# Reshaping an antibody against a bacterial ester cyclase

A phenylalanine sits on a helix of this bacterial ester cyclase, surrounded by methionines, charged residues and a proline-rich loop. That patch is where our binder, an antibody Fv, lands. Every structure and effect on binding here is computed by a predictive model, not measured.

Target sequence: MRRFIDEVWNKGNVDVADEIFHPEASSPSAPALPLGAEGVKFIVKMMRDAFSDYWMEITHIVAEDDRVAARFRQGGTHDGDLMGIAPTGKKVEWTEIGVLRIADGKVVESWYDVDMLGLMGQLGVGGSGGGN

Starting antibody: VH: EVKLVESGGGLVQPGGSLKLSCATSGFTFSNYYMYWVRQNSEKRLEWVAFIMKNDDLSFYADIVKGRFTISRDNAKNTLYLQMSRLKSEDTAMYYCTRSKPTFFSNGVLLLHPDDWGQGTLVTVSA VL: DIQMTQTTSSLSASLGDRVTISCRASQDNGRLLNWYQQKPDGTVKLLIFYADILRSGVPSRFSGSGSGTDYSLTISNLEQEDIATYFCQQYLKGRRTFGGGTKLEIL

The predicted pose of the binder on its target:
Amino acid sequence: MRRFIDEVWNKGNVDVADEIFHPEASSPSAPALPLGAEGVKFIVKMMRDAFSDYWMEITHIVAEDDRVAARFRQGGTHDGDLMGIAPTGKKVEWTEIGVLRIADGKVVESWYDVDMLGLMGQLGVGGSGGGN
Amino acid sequence: EVKLVESGGGLVQPGGSLKLSCATSGFTFSNYYMYWVRQNSEKRLEWVAFIMKNDDLSFYADIVKGRFTISRDNAKNTLYLQMSRLKSEDTAMYYCTRSKPTFFSNGVLLLHPDDWGQGTLVTVSA
Amino acid sequence: DIQMTQTTSSLSASLGDRVTISCRASQDNGRLLNWYQQKPDGTVKLLIFYADILRSGVPSRFSGSGSGTDYSLTISNLEQEDIATYFCQQYLKGRRTFGGGTKLEIL
Repeated sequence: MRRFIDEVWNKGNVDVADEIFHPEASSPSAPALPLGAEGVKFIVKMMRDAFSDYWMEITHIVAEDDRVAARFRQGGTHDGDLMGIAPTGKKVEWTEIGVLRIADGKVVESWYDVDMLGLMGQLGVGGSGGGN
Repeated sequence: EVKLVESGGGLVQPGGSLKLSCATSGFTFSNYYMYWVRQNSEKRLEWVAFIMKNDDLSFYADIVKGRFTISRDNAKNTLYLQMSRLKSEDTAMYYCTRSKPTFFSNGVLLLHPDDWGQGTLVTVSA
Repeated sequence: DIQMTQTTSSLSASLGDRVTISCRASQDNGRLLNWYQQKPDGTVKLLIFYADILRSGVPSRFSGSGSGTDYSLTISNLEQEDIATYFCQQYLKGRRTFGGGTKLEIL
């Protein structure tokens, strides 16, 4: 887990994902993404394109049987297009929880829940227009 | 007005090469993901290749991997497809298309080609 | 890969009719499904994405429905300009596949 965050997310060394993820690893919570490491590379590049100073850190990590669960803090300055949202210049921070299933030393399934309401509220999307 | 204009198609022998271009205007090219989609003589549509906003991460249909290379020049607002070791099965009308990744409220990432070019015809025959 | 089947390859109807074009996936694709219109001149337009969201600028007589493996495109009050071939397309797991198309002709 920690090598994945440090190399892939924080440094942008996306090819490290090929060592960590099974080629057909699924992500049921992100069904549009390619399987395995290709999906990971896609999402990492998307986020780093939107936040040039992107960072992520593990706040909590637990393991049980073949599952690893972690809570993350992540953030950056919104200086690129993020899923149709033009750059706002705002510095933001949000959280995520992920669960990974491990088999034969590789990730074979992953689930993610991201605080998207928190992120979008900080960016001024979703009804944060002019005050009353 | 959004415009996508493909060019570079033509007649080529099996084993040959072609480079397709898609000149774009009317939108901020660097904010869009880009695709090549082809339509064969049986009118079946097939995805060919996909490139993110920068020329550093690309995805390919299995049937073209290792033979085709998608690339883009954001300074020229142009998408490219370098095709090598062409086969008769590659005969098709090649369309360039764009999408902007969109977050749907239930957390699903939406990727849909919204505007398409007119196509350029590639014919591979002996 | 997910196979997309449009069982009806050709459909005839009259002006003002309501038609439904079906699309079946070989497995549940989570509503990651788009509908395209290809006019006889070869022009392709996106009509509907995410199974039932109408693209801005597309007439409201077009609608999409479905989930799981079964999806439909419905066209109400057919007009002459609706003469076209209609394709469904899915993109589950980054794998993009198209149906074989349904050609709509107006009598």

HC and LC mark the antibody's heavy and light chains, each numbered sequentially rather than by an antibody convention.

At the start, HC Y33, F50, M52, F59, L109 and L111 surround that phenylalanine, target F42. Nearby, HC K53 and K100 form salt bridges with target D81, while LC L32 and LC residues 91 to 94 follow the target loop from P31 to L35. Each mutant is compared with the parent sequence, the best design so far.

## HC F59D + LC L32M + LC L92I

Might this mutant be expected to bind the target more poorly?

Result: Yes, much poorer binding is expected, and the model cannot place the antibody reliably. In the parent, HC F59 in CDR-H2 rests against target P34, E38 and F42. Aspartate removes that ring and would put negative charge near target E38, a plausible cause, though both altered LC leucines also touched target P31.

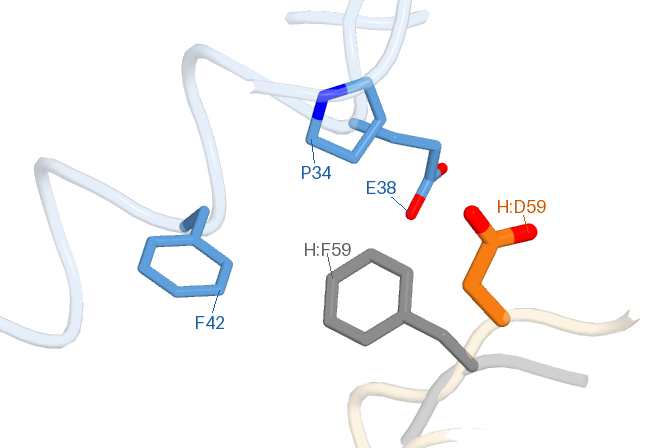
HC F59D beside target P34, E38 and F42, with the old side chain gray, the new one orange and target residues blue. Dashes in these pictures mark polar contacts in a single prediction; a bond that most other predictions lack is treated as absent in the text.

## HC K53N + HC N54K + HC F59H

If we swap in these CDR-H2 changes, does the antibody hold on any differently?

Result: Yes, it is predicted to lose hold, again without a dependable pose. Asparagine cannot reproduce the salt bridge from HC K53 to target D81, and histidine is more polar than HC F59. HC N54, which hydrogen-bonded to target D49, changes too, so the blame cannot be divided.

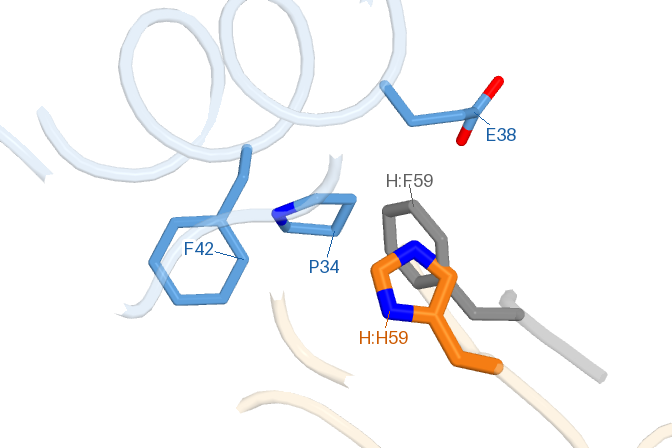
HC F59H near target P34, E38 and F42.

## HC K100Q + LC L92M + LC K93N

Does the antibody bind the target better with these changes?

Result: Yes, it is predicted to, and this mutant becomes the parent sequence. HC Q100 in CDR-H3 gives up the salt bridge to target D81 but stays against G84. HC N31 now meets target D81, while HC P101 loses a backbone hydrogen bond to target G84.

In CDR-L3, M92 still touches target P31, and N93 keeps the backbone bond to target P31 and the contact with L35. These contacts do not explain the gain, but they suggest neither lysine is essential.

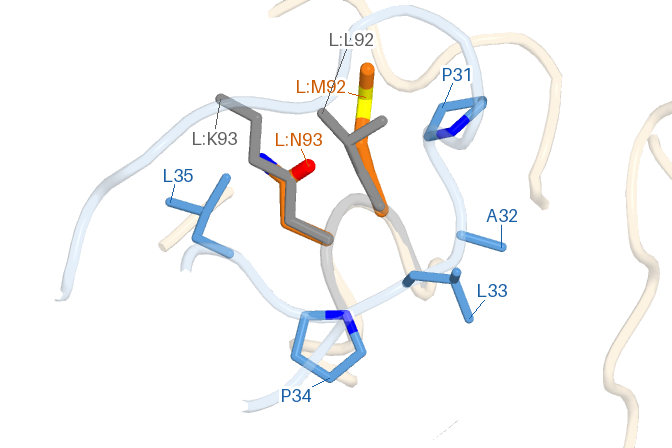
LC K93N + LC L92M along target P31 to L35.

## HC F103Y + LC G94R

Suppose these changes were present. Would the antibody become a poorer binder?

Result: Yes, a poorer one by prediction. HC Y103 still lies against target M83 and M116, bringing a hydroxyl to a greasy surface. LC R94 keeps its backbone bond to target A32 and reaches P34, while HC Q100 leaves target G84. Either the hydroxyl or the loss of a flexible glycine could be costly.

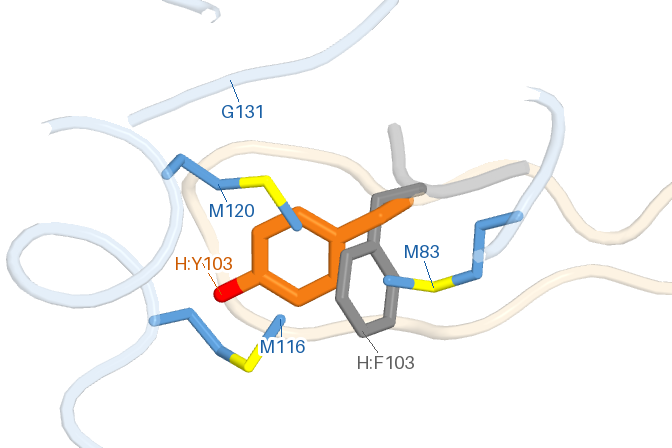
HC F103Y near target M83, M116 and M120.

## LC L32I + LC Y91F

Compared with the parent sequence, has this mutant improved binding?

Result: No, predicted binding has declined. LC I32 in CDR-L1 keeps target A32 but loses P31, and LC F91 only grazes the target A32 that tyrosine rested against. Both changes are conservative, so the fit around this loop seems to depend on precise shape.

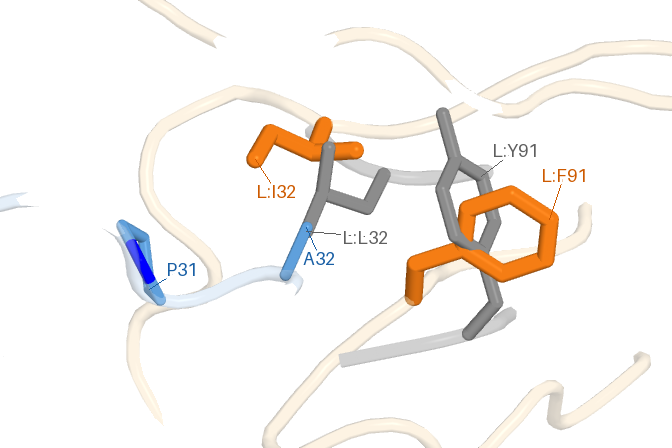
LC L32I + LC Y91F beside target P31 and A32.

## HC N31G + HC Y33R + HC F50Y

Up, down or flat: how do these changes affect predicted binding?

Result: Sharply down, with no trustworthy placement. HC Y33 and F50 both pressed against target F42, so a charge and an extra hydroxyl probably disturb its nonpolar surroundings. Glycine also removes the side chain with which HC N31 met target D81.

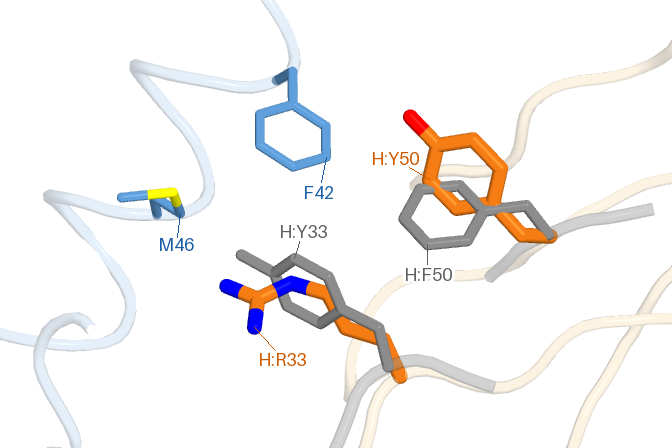
HC Y33R + HC F50Y near target F42 and M46.

## HC N54K + HC F59W

Might this mutant be expected to bind more poorly?

Result: No, it should bind better in the model, and it becomes the parent sequence. HC K54 trades a hydrogen bond with target D49 for a salt bridge. HC W59 stays against target F42 and adds a hydrogen bond to E38, which tryptophan's ring NH can donate and phenylalanine cannot.

Either change may carry the gain. HC N54K also appeared in an earlier losing mutant, so a loss need not condemn every change in it.

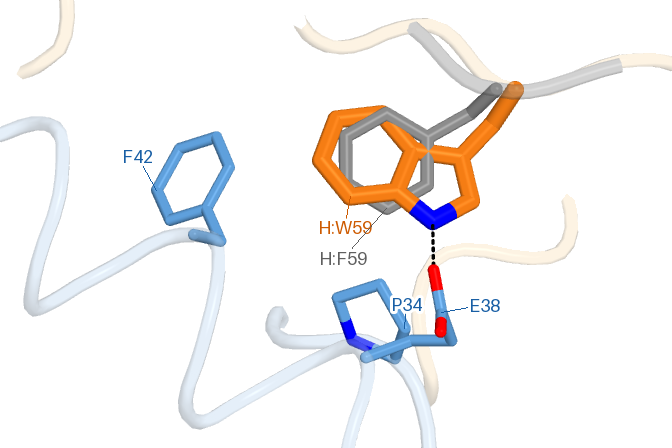
HC F59W beside target P34, E38 and F42.

## HC L57M + LC S56V + LC G94K

With these changes swapped in, does the antibody hold on any differently?

Result: Yes, its predicted hold is far weaker. HC M57 keeps leucine's contacts with target K41 and K45, and LC V56 loses only a glancing touch on target N132. LC K94 retains the backbone bond to target A32 and adds contacts with L33 and P34.

Elsewhere, HC Q100 leaves target G84, HC L109 leaves target L33, and HC D56 sits near the like-charged target D49. As with LC G94R, a long side chain replacing glycine may shift the whole fit.

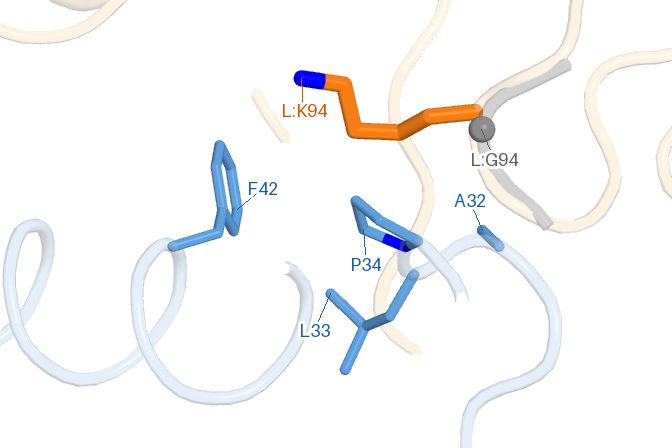
LC G94K near target A32, L33, P34 and F42.

## HC N31Q + LC L32G + LC Y91D

Does this mutant bind the target better?

Result: No, the prediction is worse. HC Q31 still meets target D81, but LC G32 loses target P31 and A32, and LC D91 scarcely reaches target A32. Stripping nonpolar cover from that loop is the likely cost, although HC contacts with target D49 and G84 also fade.

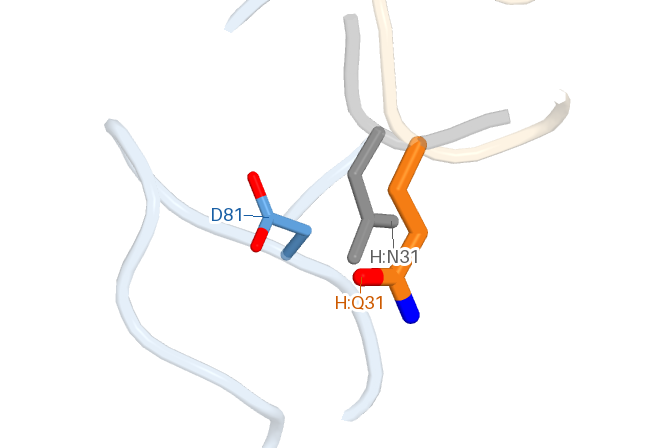
HC N31Q beside target D81.

## LC L32R + LC N93V

Suppose the antibody carried this pair. Would it be a poorer binder?

Result: Yes, poorer binding is predicted. LC R32 still touches target P31 and A32, but CDR-L3 slips along the target loop. LC V93 makes its backbone bond to target A32 instead of P31, and touches P34 and F42 instead of L35. LC Y91 and G94 both lose target A32, suggesting that the original alignment fits better.

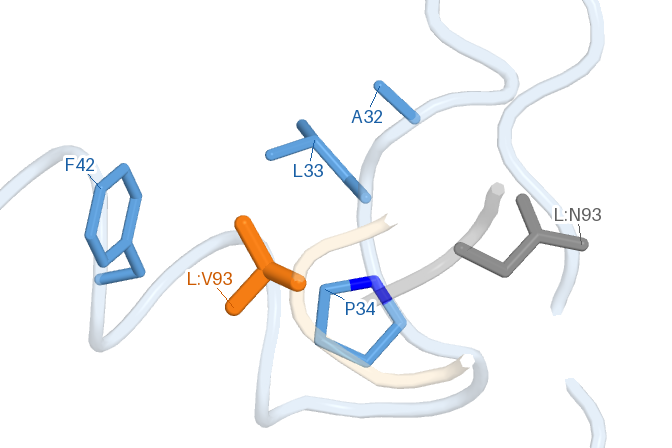
LC N93V near target A32, L33, P34 and F42, with the old binder laid onto the new pose.

## HC T102M + HC F103M + HC F104Y

Has binding improved over the parent sequence with these CDR-H3 changes?

Result: Yes, predicted binding has improved, making this the new parent sequence. HC M103 keeps target M83 but gives up M116. HC M102 and Y104 have no lasting target contact, where their predecessors brushed target M83 or the glycine-rich tail. Flexible methionine may suit target M83, but the contacts leave the gain unexplained.

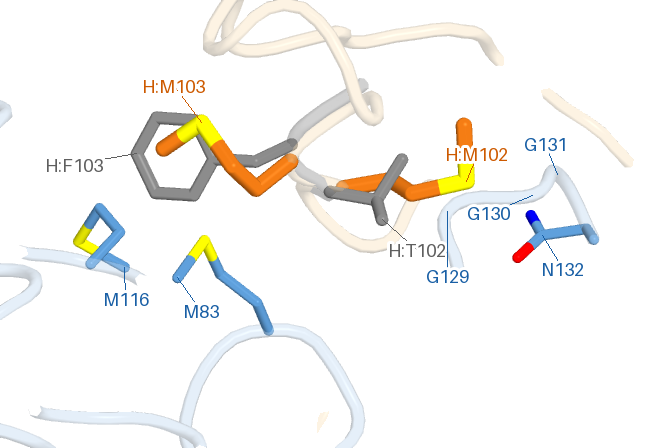
HC F103M + HC T102M near target M83, M116 and G129 to N132.

## HC Y33D + HC V108I + HC H112N

Up, down or flat: where does predicted binding go?

Result: Flat, so the parent sequence stays. HC D33 largely lets go of target F42, but HC L57 and P101 now touch it, perhaps compensating. HC I108 settles against target P31, which valine only grazed, and HC K53 gains a salt bridge to target D49. HC residue 112 makes no steady contact in either form.

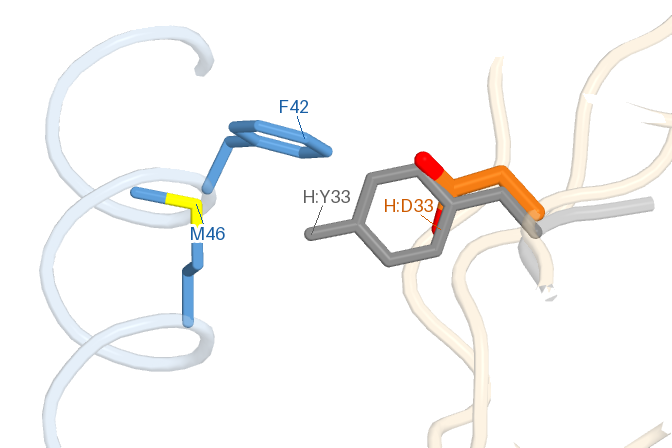
HC Y33D near target F42 and M46.

## HC S58T + HC V108I

Might we expect this pair to weaken binding?

Result: No, predicted binding is similar, and the parent sequence stays. HC residue 58 has no lasting contact as serine or threonine. The slightly larger HC I108 again reaches target P31, and HC L57 and L109 gain target F42, yet the added contact brings no clear benefit.

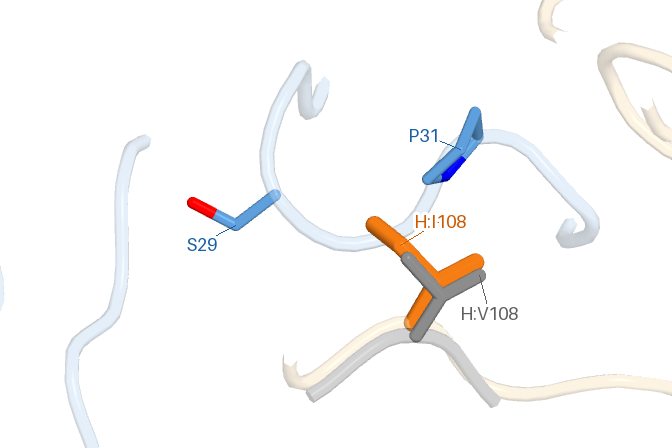
HC V108I near target S29 and P31.

## LC L32W + LC S56L

If we swap in these larger residues, does the antibody hold on differently?

Result: Yes, it loses hold in the prediction. LC W32 touches target P31 and A32 just as leucine does, and LC residue 56 in CDR-L2 stays out of contact. Tryptophan may be too bulky here, though the contacts show no clear cause.

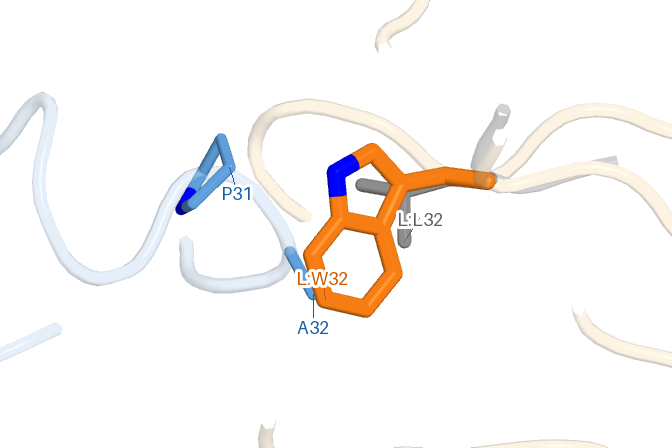
LC L32W beside target P31 and A32.

## HC W59F + LC N29I + LC N93R

Does the antibody bind better with this combination?

Result: No, it is predicted to bind worse. HC F59 still lies against target E38 and F42 but loses the hydrogen bond to E38, a plausible cost. LC R93 preserves asparagine's contacts with target P31 and L35, and LC I29 makes none. New CDR-H3 bonds to target D81 and G84 do not rescue the mutant.

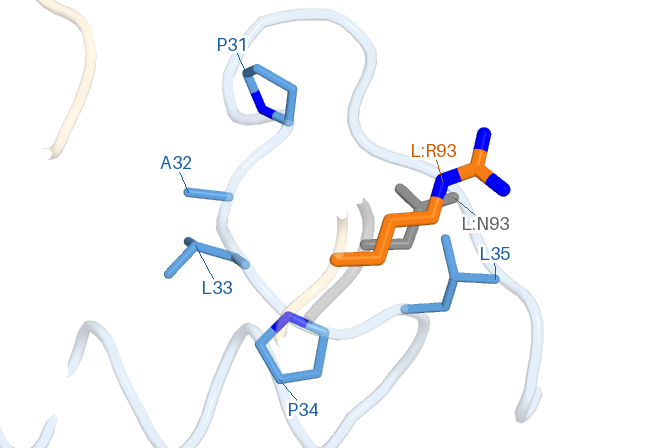
LC N93R along target P31 to L35.

## LC N29I + LC M92L + LC N93R

Suppose we make these changes instead. Would the antibody be a poorer binder?

Result: Yes, the model expects so. LC L92 sits more firmly on target P31 than methionine does, LC R93 keeps target P31 and L35, and LC I29 remains out of contact. The contacts offer no explanation. Since HC W59 is intact here, the shared LC N29I + LC N93R pair may have contributed to both losses.

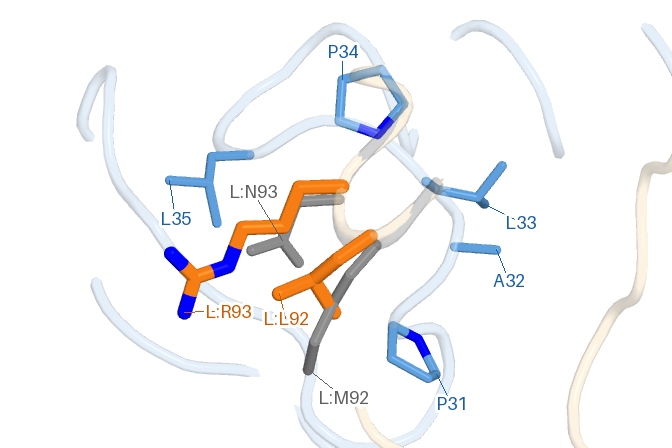
LC N93R + LC M92L along target P31 to L35.

## HC Y33N + HC W59F + HC Y104H

Compared with the parent sequence, does this mutant show improved binding?

Result: No, predicted binding has declined. HC N33 only skims target F42, while HC F59 touches target P34 but loses F42 and the hydrogen bond to E38. HC residue 104 stays clear of the target. Since the HC Y33D mutant held level, suspicion falls on losing tryptophan, alone or together with tyrosine.

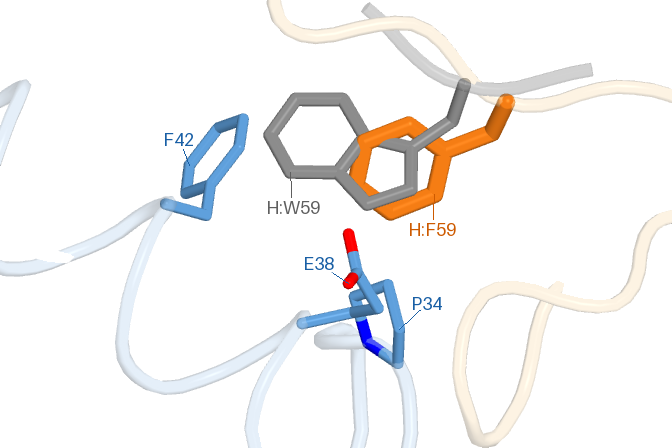
HC W59F near target P34, E38 and F42.

## What this target wants

The best design carries HC N54K + HC F59W + HC K100Q + HC T102M + HC F103M + HC F104Y + LC L92M + LC K93N. It is predicted to bind far better than the start, with moderate confidence in its modelled interface.

Final antibody: VH: EVKLVESGGGLVQPGGSLKLSCATSGFTFSNYYMYWVRQNSEKRLEWVAFIMKKDDLSWYADIVKGRFTISRDNAKNTLYLQMSRLKSEDTAMYYCTRSQPMMYSNGVLLLHPDDWGQGTLVTVSA VL: DIQMTQTTSSLSASLGDRVTISCRASQDNGRLLNWYQQKPDGTVKLLIFYADILRSGVPSRFSGSGSGTDYSLTISNLEQEDIATYFCQQYMNGRRTFGGGTKLEIL

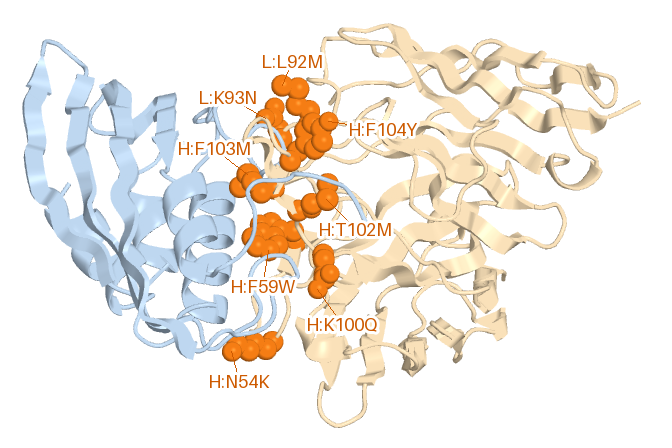
The final complex, with the target pale blue, the binder pale orange and side chains that differ from the start as orange spheres.

No change was tested alone, so individual preferences are inferences. The predictions favor aromatic and nonpolar cover for target F42, from HC F50, M52, W59 and L111, with some latitude at HC Y33. Tryptophan at HC 59 also supplies a hydrogen bond to target E38. Near the other acids, they favor HC K53 at target D81 and HC K54 at target D49, while HC 100 can be neutral. Target M83 takes nonpolar partners, HC P101 and M103.

Along the target loop from P31 to L35, the predictions favor LC L32 and Y91 for shape, and LC N93 and G94 holding the backbone hydrogen bonds. They argue against resizing LC L32, putting long basic side chains at LC 94, or placing small polar residues at HC 59. Extra contact is a poor guide here unless this fit is preserved.